Scientist: The target is a DUF4760 domain-containing protein: MSLDANSWSAIASAFAAAGSLAVAGFSYFQQRANNRNNEVEKNIDRLIALAGQANLISSLKDSSGRDFRQAANLSYAIDAAATRIIKLIDKLKLGDDESREIAGYFTDHLSFIVLEELRTKEIPQFKMDVSYSIDDVQHIQFIWKRAADFLLHDKRPD

The starting minibinder is: MLSVEEMIEELKEEAVKQFRKAAEKSIKDGKVDFDALFEEQKKIIAGYKARLESEGYSPEEVFIILYALLGVFNREWNKVKDEQAAKAAQ

Predicted complex (target, then binder):
Amino acid sequence: MSLDANSWSAIASAFAAAGSLAVAGFSYFQQRANNRNNEVEKNIDRLIALAGQANLISSLKDSSGRDFRQAANLSYAIDAAATRIIKLIDKLKLGDDESREIAGYFTDHLSFIVLEELRTKEIPQFKMDVSYSIDDVQHIQFIWKRAADFLLHDKRPD
Amino acid sequence: MLSVEEMIEELKEEAVKQFRKAAEKSIKDGKVDFDALFEEQKKIIAGYKARLESEGYSPEEVFIILYALLGVFNREWNKVKDEQAAKAAQ
Repeated sequence: MSLDANSWSAIASAFAAAGSLAVAGFSYFQQRANNRNNEVEKNIDRLIALAGQANLISSLKDSSGRDFRQAANLSYAIDAAATRIIKLIDKLKLGDDESREIAGYFTDHLSFIVLEELRTKEIPQFKMDVSYSIDDVQHIQFIWKRAADFLLHDKRPD
Repeated sequence: MLSVEEMIEELKEEAVKQFRKAAEKSIKDGKVDFDALFEEQKKIIAGYKARLESEGYSPEEVFIILYALLGVFNREWNKVKDEQAAKAAQ
């Protein structure tokens, strides 16, 4: 089950429902709920853009495969999305369920090819080229591994 | 002395043991310390790089061997993650 507009409605409803406290506290609490909704909405547009960026990079590979620069750019887009979600979670003190919903929302906007690569590979596929340093390859592997671990594993329902 | 392919096979089991020790150490309470894991992986690779250079492999041969070891580490990382997920399900 992927996250969708119903998941965002549930998040917004939870914010509004928490505002049922005493009169003085109610106004303060309602402002907090509205600020959280605004922050989430600002980040959604950026996450959709990053998913589109990843999908575009993946669709541009030619019949001989992706070169290392393309793999690096794909990795950077995915890591930027994961980092943005992590920062949002920390800023808003979001719980595990909300974190899972946002990560799922992002991954639902990825093309099937990108999502399968994220699920099955520890580094985006690319044509080996000895002109790149092993340090650069390790760096791209690292950011991809880190992002995949967050996007796919922090929400395991076991 | 050994071909590139023979050297990859020769190094494989030792390299996996080193990486696996680092990978298991990087996991605490189900969370991965990726900075620590990355630093340890860099040390392992730097060690093999220096060793291969001292044995006379060309820069191209060194890169090919190390790249193959990175593939081995990637597969081993997947195994470590699966083992950790299985333990968490217990």

Colleague: All structures and binding changes here are computed predictions, not measurements.

Scientist: Any binding penalty from changing the binder's leucine 70 to glutamine?

Colleague: Yes, a large predicted penalty, with no reliable pose. Leu70, on the binder's third helix, packs against target Ile134, Val137 and Gln138. A polar amide probably suits that largely greasy patch poorly. The starting design remains the parent.

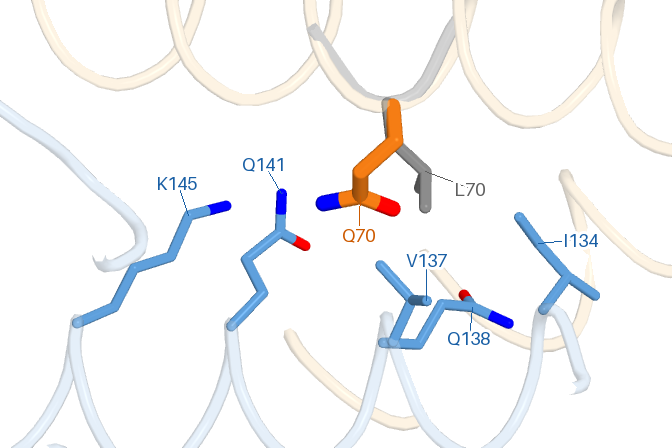
Leucine 70 to glutamine, overlaid on the parent's pose near target Ile134, Val137 and Gln138, with the old side chain gray, the new one orange and target residues blue. Each close-up shows one of several predicted models, with close polar atoms joined by dashes; a bond that most other predictions lack is treated as absent in the text.

Scientist: Does arginine 51 to glutamate hurt binding?

Colleague: No, it's predicted to help, and this variant becomes the parent. Neither residue makes steady target contact from the second helix, so any effect is presumably indirect. Elsewhere, binder Asp35 gains a salt bridge to target Arg146, while binder Phe63 and Trp77 gain packing on target Tyr132 and Phe142, respectively.

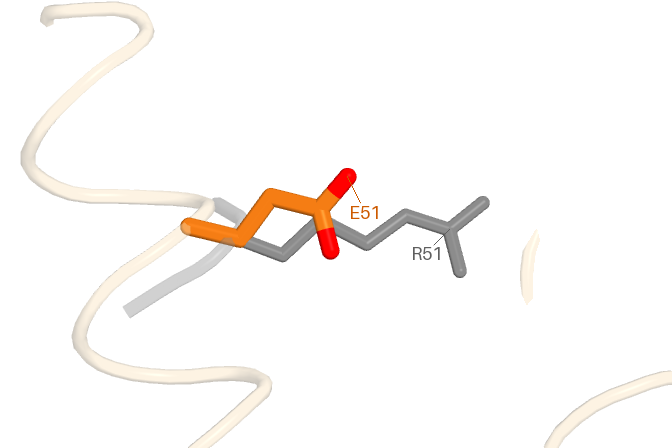
Arginine 51 to glutamate, with no target residue near enough to draw.

Scientist: Hypothetically, would leucine 66 to phenylalanine plus leucine 70 to phenylalanine make binding worse or better?

Colleague: Much worse, in the prediction, and no convincing pose emerges. Both leucines rest on target Ile134, with Leu70 also meeting target Gln138. Two rings may crowd that spot, though neither substitution can be singled out.

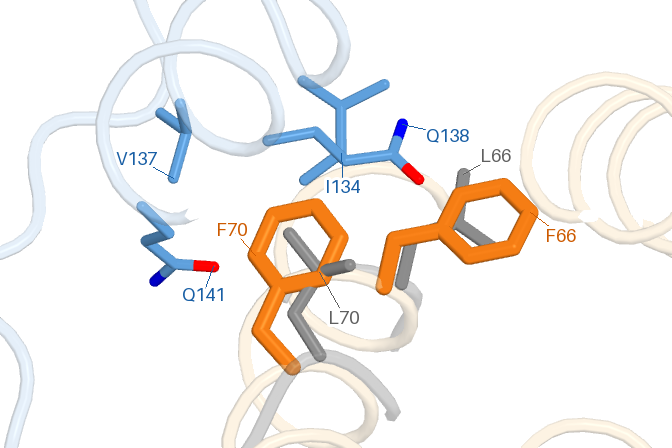
Leucines 66 and 70 to phenylalanine, overlaid on the parent's pose near target Ile134, Val137 and Gln138.

Scientist: What does aspartate 35 to asparagine do to affinity?

Colleague: It leaves predicted affinity about the same, so the parent stands. The salt bridge to target Arg146 goes, and the neutral amide only grazes that residue and target Phe142. The charge pair apparently contributes little.

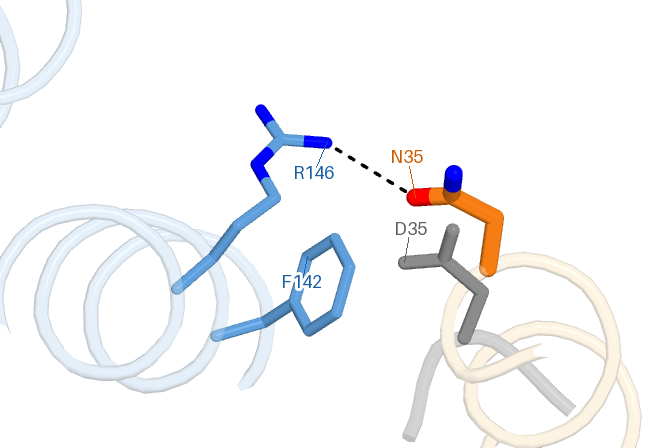
Aspartate 35 to asparagine, beside target Phe142 and Arg146.

Scientist: Weaker or stronger with lysine 42 to proline and asparagine 74 to phenylalanine?

Colleague: Far weaker, as modelled, with no dependable pose. In the parent, Lys42 only brushes target Gln138, and Asn74 brushes target Glu122 and Lys145. Proline could disrupt the second helix, or the ring could be too bulky; the pair doesn't tell us which.

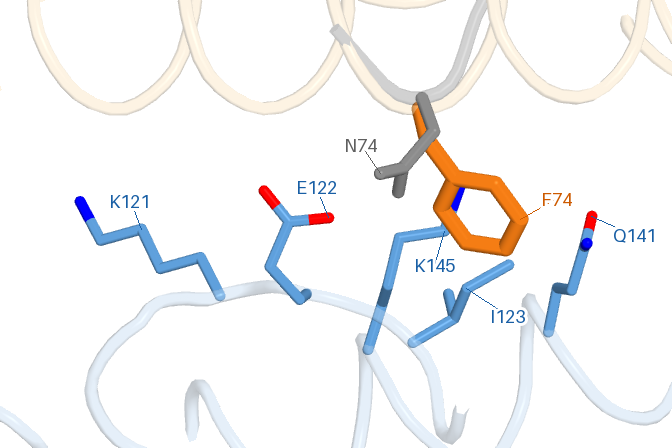
Asparagine 74 to phenylalanine, overlaid on the parent's pose near target Glu122, Gln141 and Lys145.

Scientist: Any penalty from phenylalanine 34 to tyrosine with lysine 81 to glutamine?

Colleague: None; it's a predicted bonus, and both carry forward. Phe34 makes only glancing contact with target Phe142, whereas Tyr34 packs on target Phe142, Arg146 and Asp149 and hydrogen-bonds to the aspartate. Gln81 trades lysine's salt bridge with Asp149 for hydrogen bonds to it and target Lys145. Both new side chains can donate and accept hydrogen bonds, which may suit these mixed charges. Binder Gln41 and the Leu70 backbone also gain hydrogen bonds to target Gln141, though Asp35 loses its salt bridge.

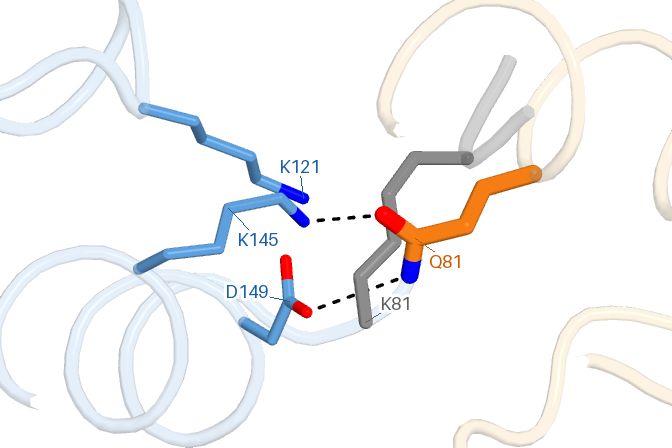
Lysine 81 to glutamine, beside target Lys121, Lys145 and Asp149.

Scientist: Does leucine 70 to phenylalanine, together with alanine 85 to arginine, hurt binding?

Colleague: Yes, it hurts predicted binding, so we drop both. Phe70 keeps leucine's contacts and adds packing on target Val137 and Gln141, but binder Gln41 and Asn74 lose contacts with Gln141. Ala85 rests against target Arg156; Arg85 hydrogen-bonds to the backbone of target Asp154 but puts its positive charge near Arg156. Crowding or repulsion could be responsible.

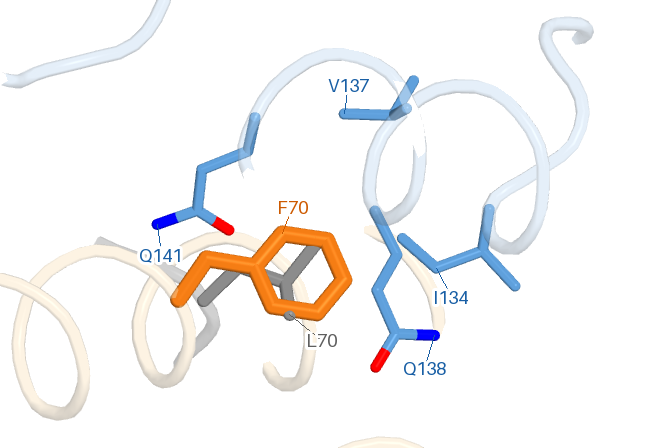
Leucine 70 to phenylalanine, among target Ile134, Val137, Gln138 and Gln141.

Scientist: Would phenylalanine 38 to tyrosine plus asparagine 74 to isoleucine make it worse or better?

Colleague: Better, by the prediction, and this becomes the parent. Tyr38 packs on target Gln138, His139 and Phe142, just as phenylalanine does. Ile74 keeps asparagine's contacts with target Glu122 and Gln141 and adds target Lys145, plausibly lying against the carbon stretches of those long side chains. Binder Asn78 also gains a hydrogen bond to the backbone of target Lys121. The credit belongs to the pair.

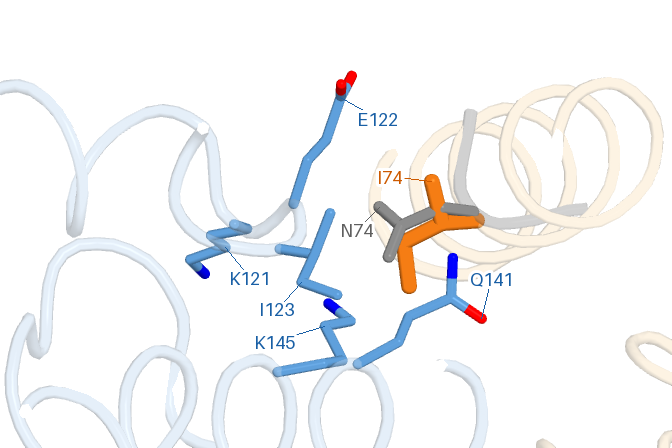
Asparagine 74 to isoleucine, near target Glu122, Gln141 and Lys145.

Scientist: What do lysine 31 to histidine and isoleucine 45 to serine do to affinity?

Colleague: They leave the expected affinity about level, and aren't kept. Lys31, in a binder loop, skims target Asp158, and Ile45 skims target Gln138. Neither replacement holds a steady contact, so there seems little to lose. Binder Lys42 picks up packing on Gln138, while Phe63 loses target Val137.

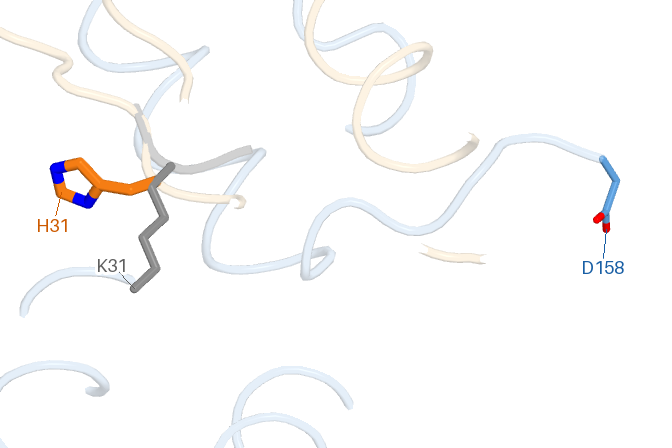
Lysine 31 to histidine, near target Asp158.

Scientist: Weaker or stronger with alanine 85 to isoleucine?

Colleague: Neither, as modelled, and the parent stays. Ala85 has no steady target contact in this parent, and isoleucine finds none, so the extra hydrophobic bulk seems to go unused. Binder Phe63 loses its packing on target Tyr132 without evident cost.

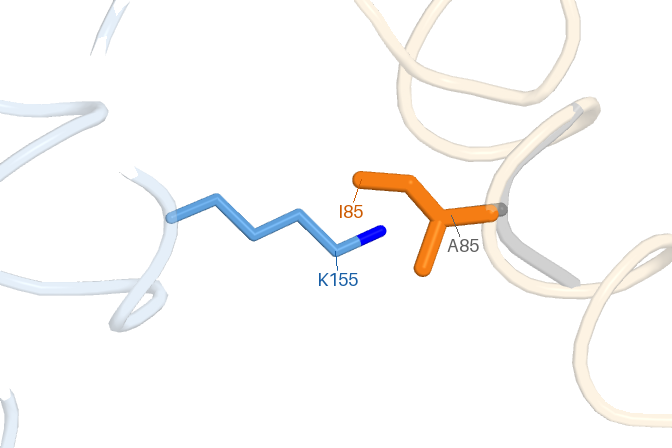
Alanine 85 to isoleucine, near target Lys155.

Scientist: Any penalty from tyrosine 38 to phenylalanine with alanine 85 to tyrosine?

Colleague: Yes, a predicted penalty, so neither is kept. Phe38 contacts the same target residues as tyrosine, and Tyr85 only grazes target Arg156. Binder Asn78 loses its hydrogen bond to target Lys121's backbone. That loss may matter, but the contacts at the substituted positions don't explain the decline.

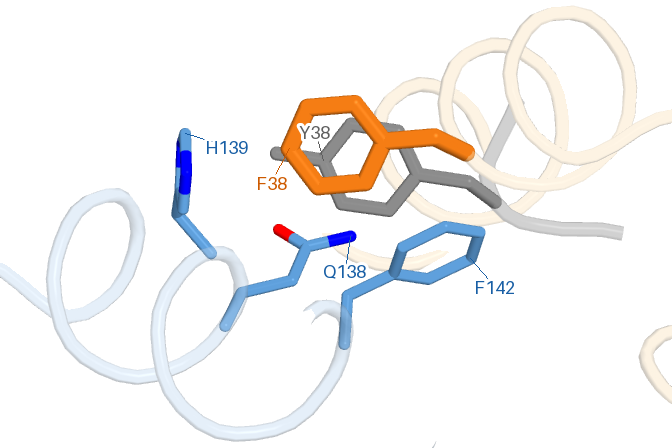
Tyrosine 38 to phenylalanine, against target Gln138, His139 and Phe142.

Scientist: Does lysine 31 to tyrosine plus aspartate 35 to tryptophan hurt binding?

Colleague: Yes, predicted binding suffers badly, and the pose becomes uncertain. The parent's residues make only faint contact, Lys31 with target Asp158 and Asp35 with target Phe142. Earlier variants tolerate histidine and asparagine at these positions, so the large rings may lack room, or one may be enough to disturb the binder's shape.

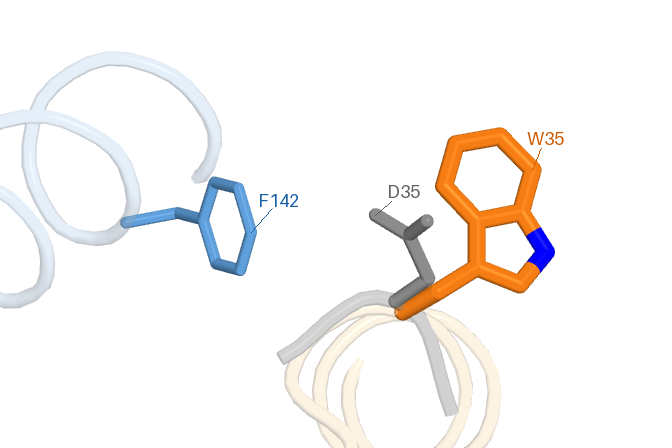
Aspartate 35 to tryptophan, overlaid on the parent's pose near target Phe142.

Scientist: Would glutamate 60 to isoleucine make it worse or better?

Colleague: Much worse, according to the prediction. Glu60, early in the third helix, packs on target Val130, which isoleucine hardly reaches. Binder Phe63 also loses Val130, and Asn78 loses its bond to target Lys121. Glutamate's longer, flexible chain may help seat this target loop, so a hydrophobic neighbor doesn't automatically call for a hydrophobic replacement.

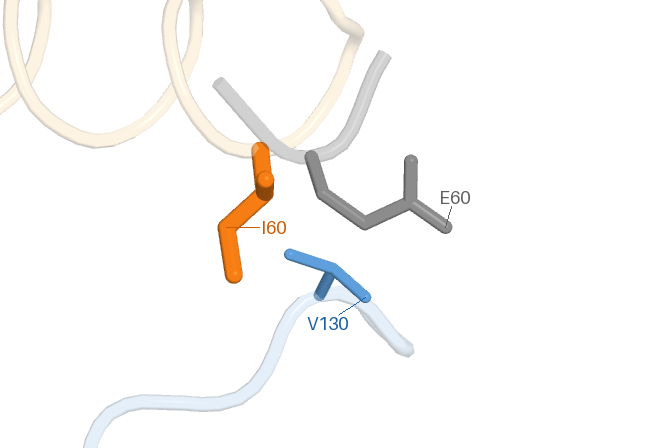
Glutamate 60 to isoleucine, beside target Val130.

Scientist: What does alanine 85 to tyrosine do to affinity on its own?

Colleague: It leaves predicted affinity essentially unchanged, so it isn't adopted. Tyr85 packs on and hydrogen-bonds to target Asp154, which alanine doesn't reach, but to no clear benefit. This suggests that the earlier decline with Phe38 comes from losing Tyr38's hydroxyl, perhaps useful beside polar target Gln138 and His139, although no steady hydrogen bond appears there.

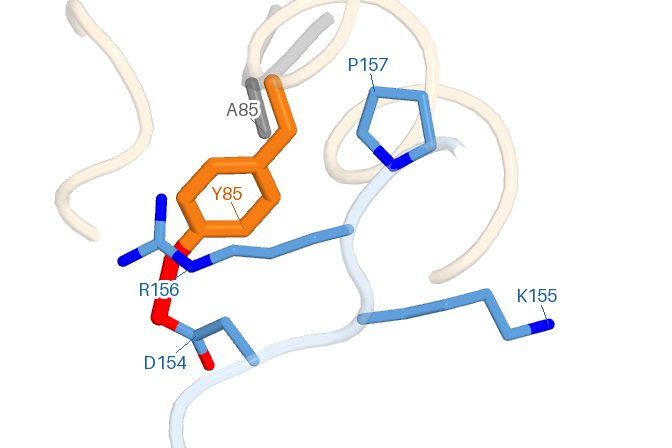
Alanine 85 to tyrosine, near target Asp154, Lys155 and Arg156.

Scientist: Weaker or stronger with phenylalanine 63 to glutamate and leucine 70 to asparagine?

Colleague: Far weaker, as computed, with no trustworthy pose. Phe63 nestles among target Met128, Val130, Tyr132, Ile134 and Val137, and Leu70 covers the adjoining surface. Burying a charge and an amide there is probably costly, though their separate effects are unknown.

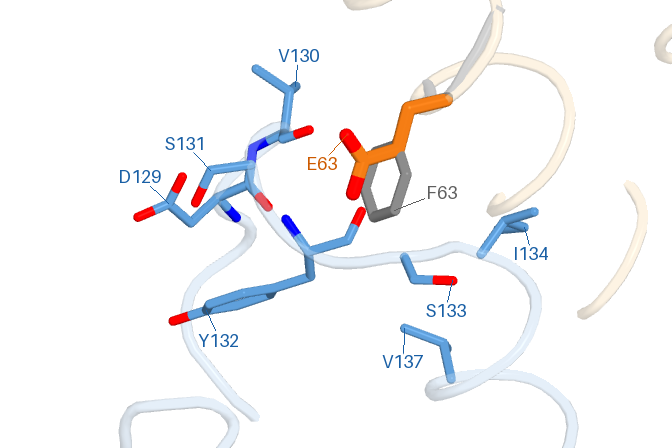
Phenylalanine 63 to glutamate, overlaid on the parent's pose near target Val130, Tyr132, Ile134 and Val137.

Scientist: Any penalty from tyrosine 34 to phenylalanine with leucine 70 to aspartate?

Colleague: Yes, a large predicted one, and the pose is again unresolved. Phe34 cannot make tyrosine's hydrogen bond to target Asp149, and Asp70 would bring a charge to target Ile134 and Val137. I suspect mainly the aspartate, since earlier parents dock with Phe34 and glutamine at 70 is damaging by itself.

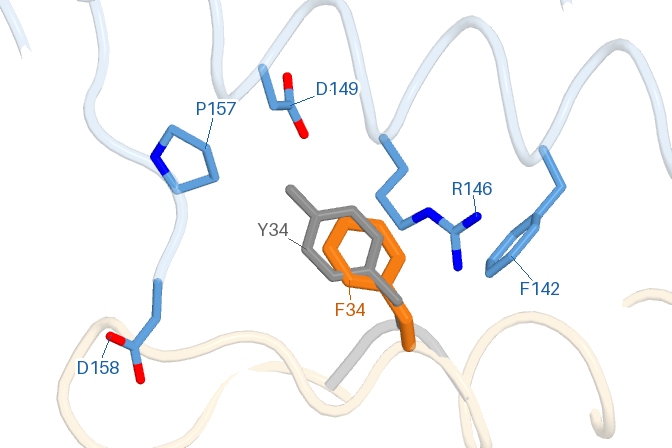
Tyrosine 34 to phenylalanine, overlaid on the parent's pose near target Phe142, Arg146 and Asp149.

Scientist: Which design comes out best overall?

Colleague: The parent carrying phenylalanines 34 and 38 to tyrosine, arginine 51 to glutamate, asparagine 74 to isoleucine and lysine 81 to glutamine. It is predicted to bind far better than the start, with a confidently modelled interface.

Its sequence is: MLSVEEMIEELKEEAVKQFRKAAEKSIKDGKVDYDALYEEQKKIIAGYKAELESEGYSPEEVFIILYALLGVFIREWNKVQDEQAAKAAQ

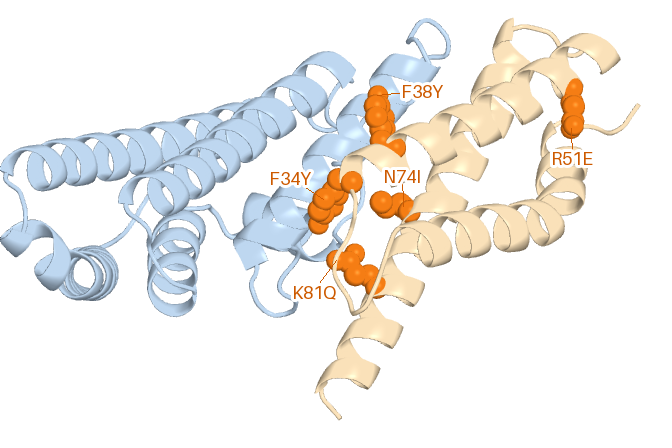
The final complex, with the target pale blue, the binder pale orange and side chains that differ from the start as orange spheres.

Scientist: So what does this target want from a binder?

Colleague: The predictions favor a hydrophobic center: binder Phe63, Leu66, Tyr67 and Leu70 covering the target patch formed by Phe126, Met128, Val130, Ile134 and Val137, with binder Glu60 also reaching Val130. Binder Tyr34, Tyr38 and Trp77 supply rings around target Phe142, and Ile74 lies against target Glu122 and Lys145. Hydrogen-bonding side chains suit the polar surroundings: binder Gln41 for target Gln138 and Gln141, Asn78 for target Lys121 and Lys145, and Tyr34 and Gln81 for target Asp149. Away from the interface, glutamate is favored over arginine at binder position 51.

They disfavor polar residues at binder position 70 and isoleucine at 60. From paired substitutions, and so less surely, they also warn against phenylalanine at 66 or 70, a charge at 63, proline within the second helix, and large rings at 31 and 35. Extra bulk at 85 brings no predicted gain.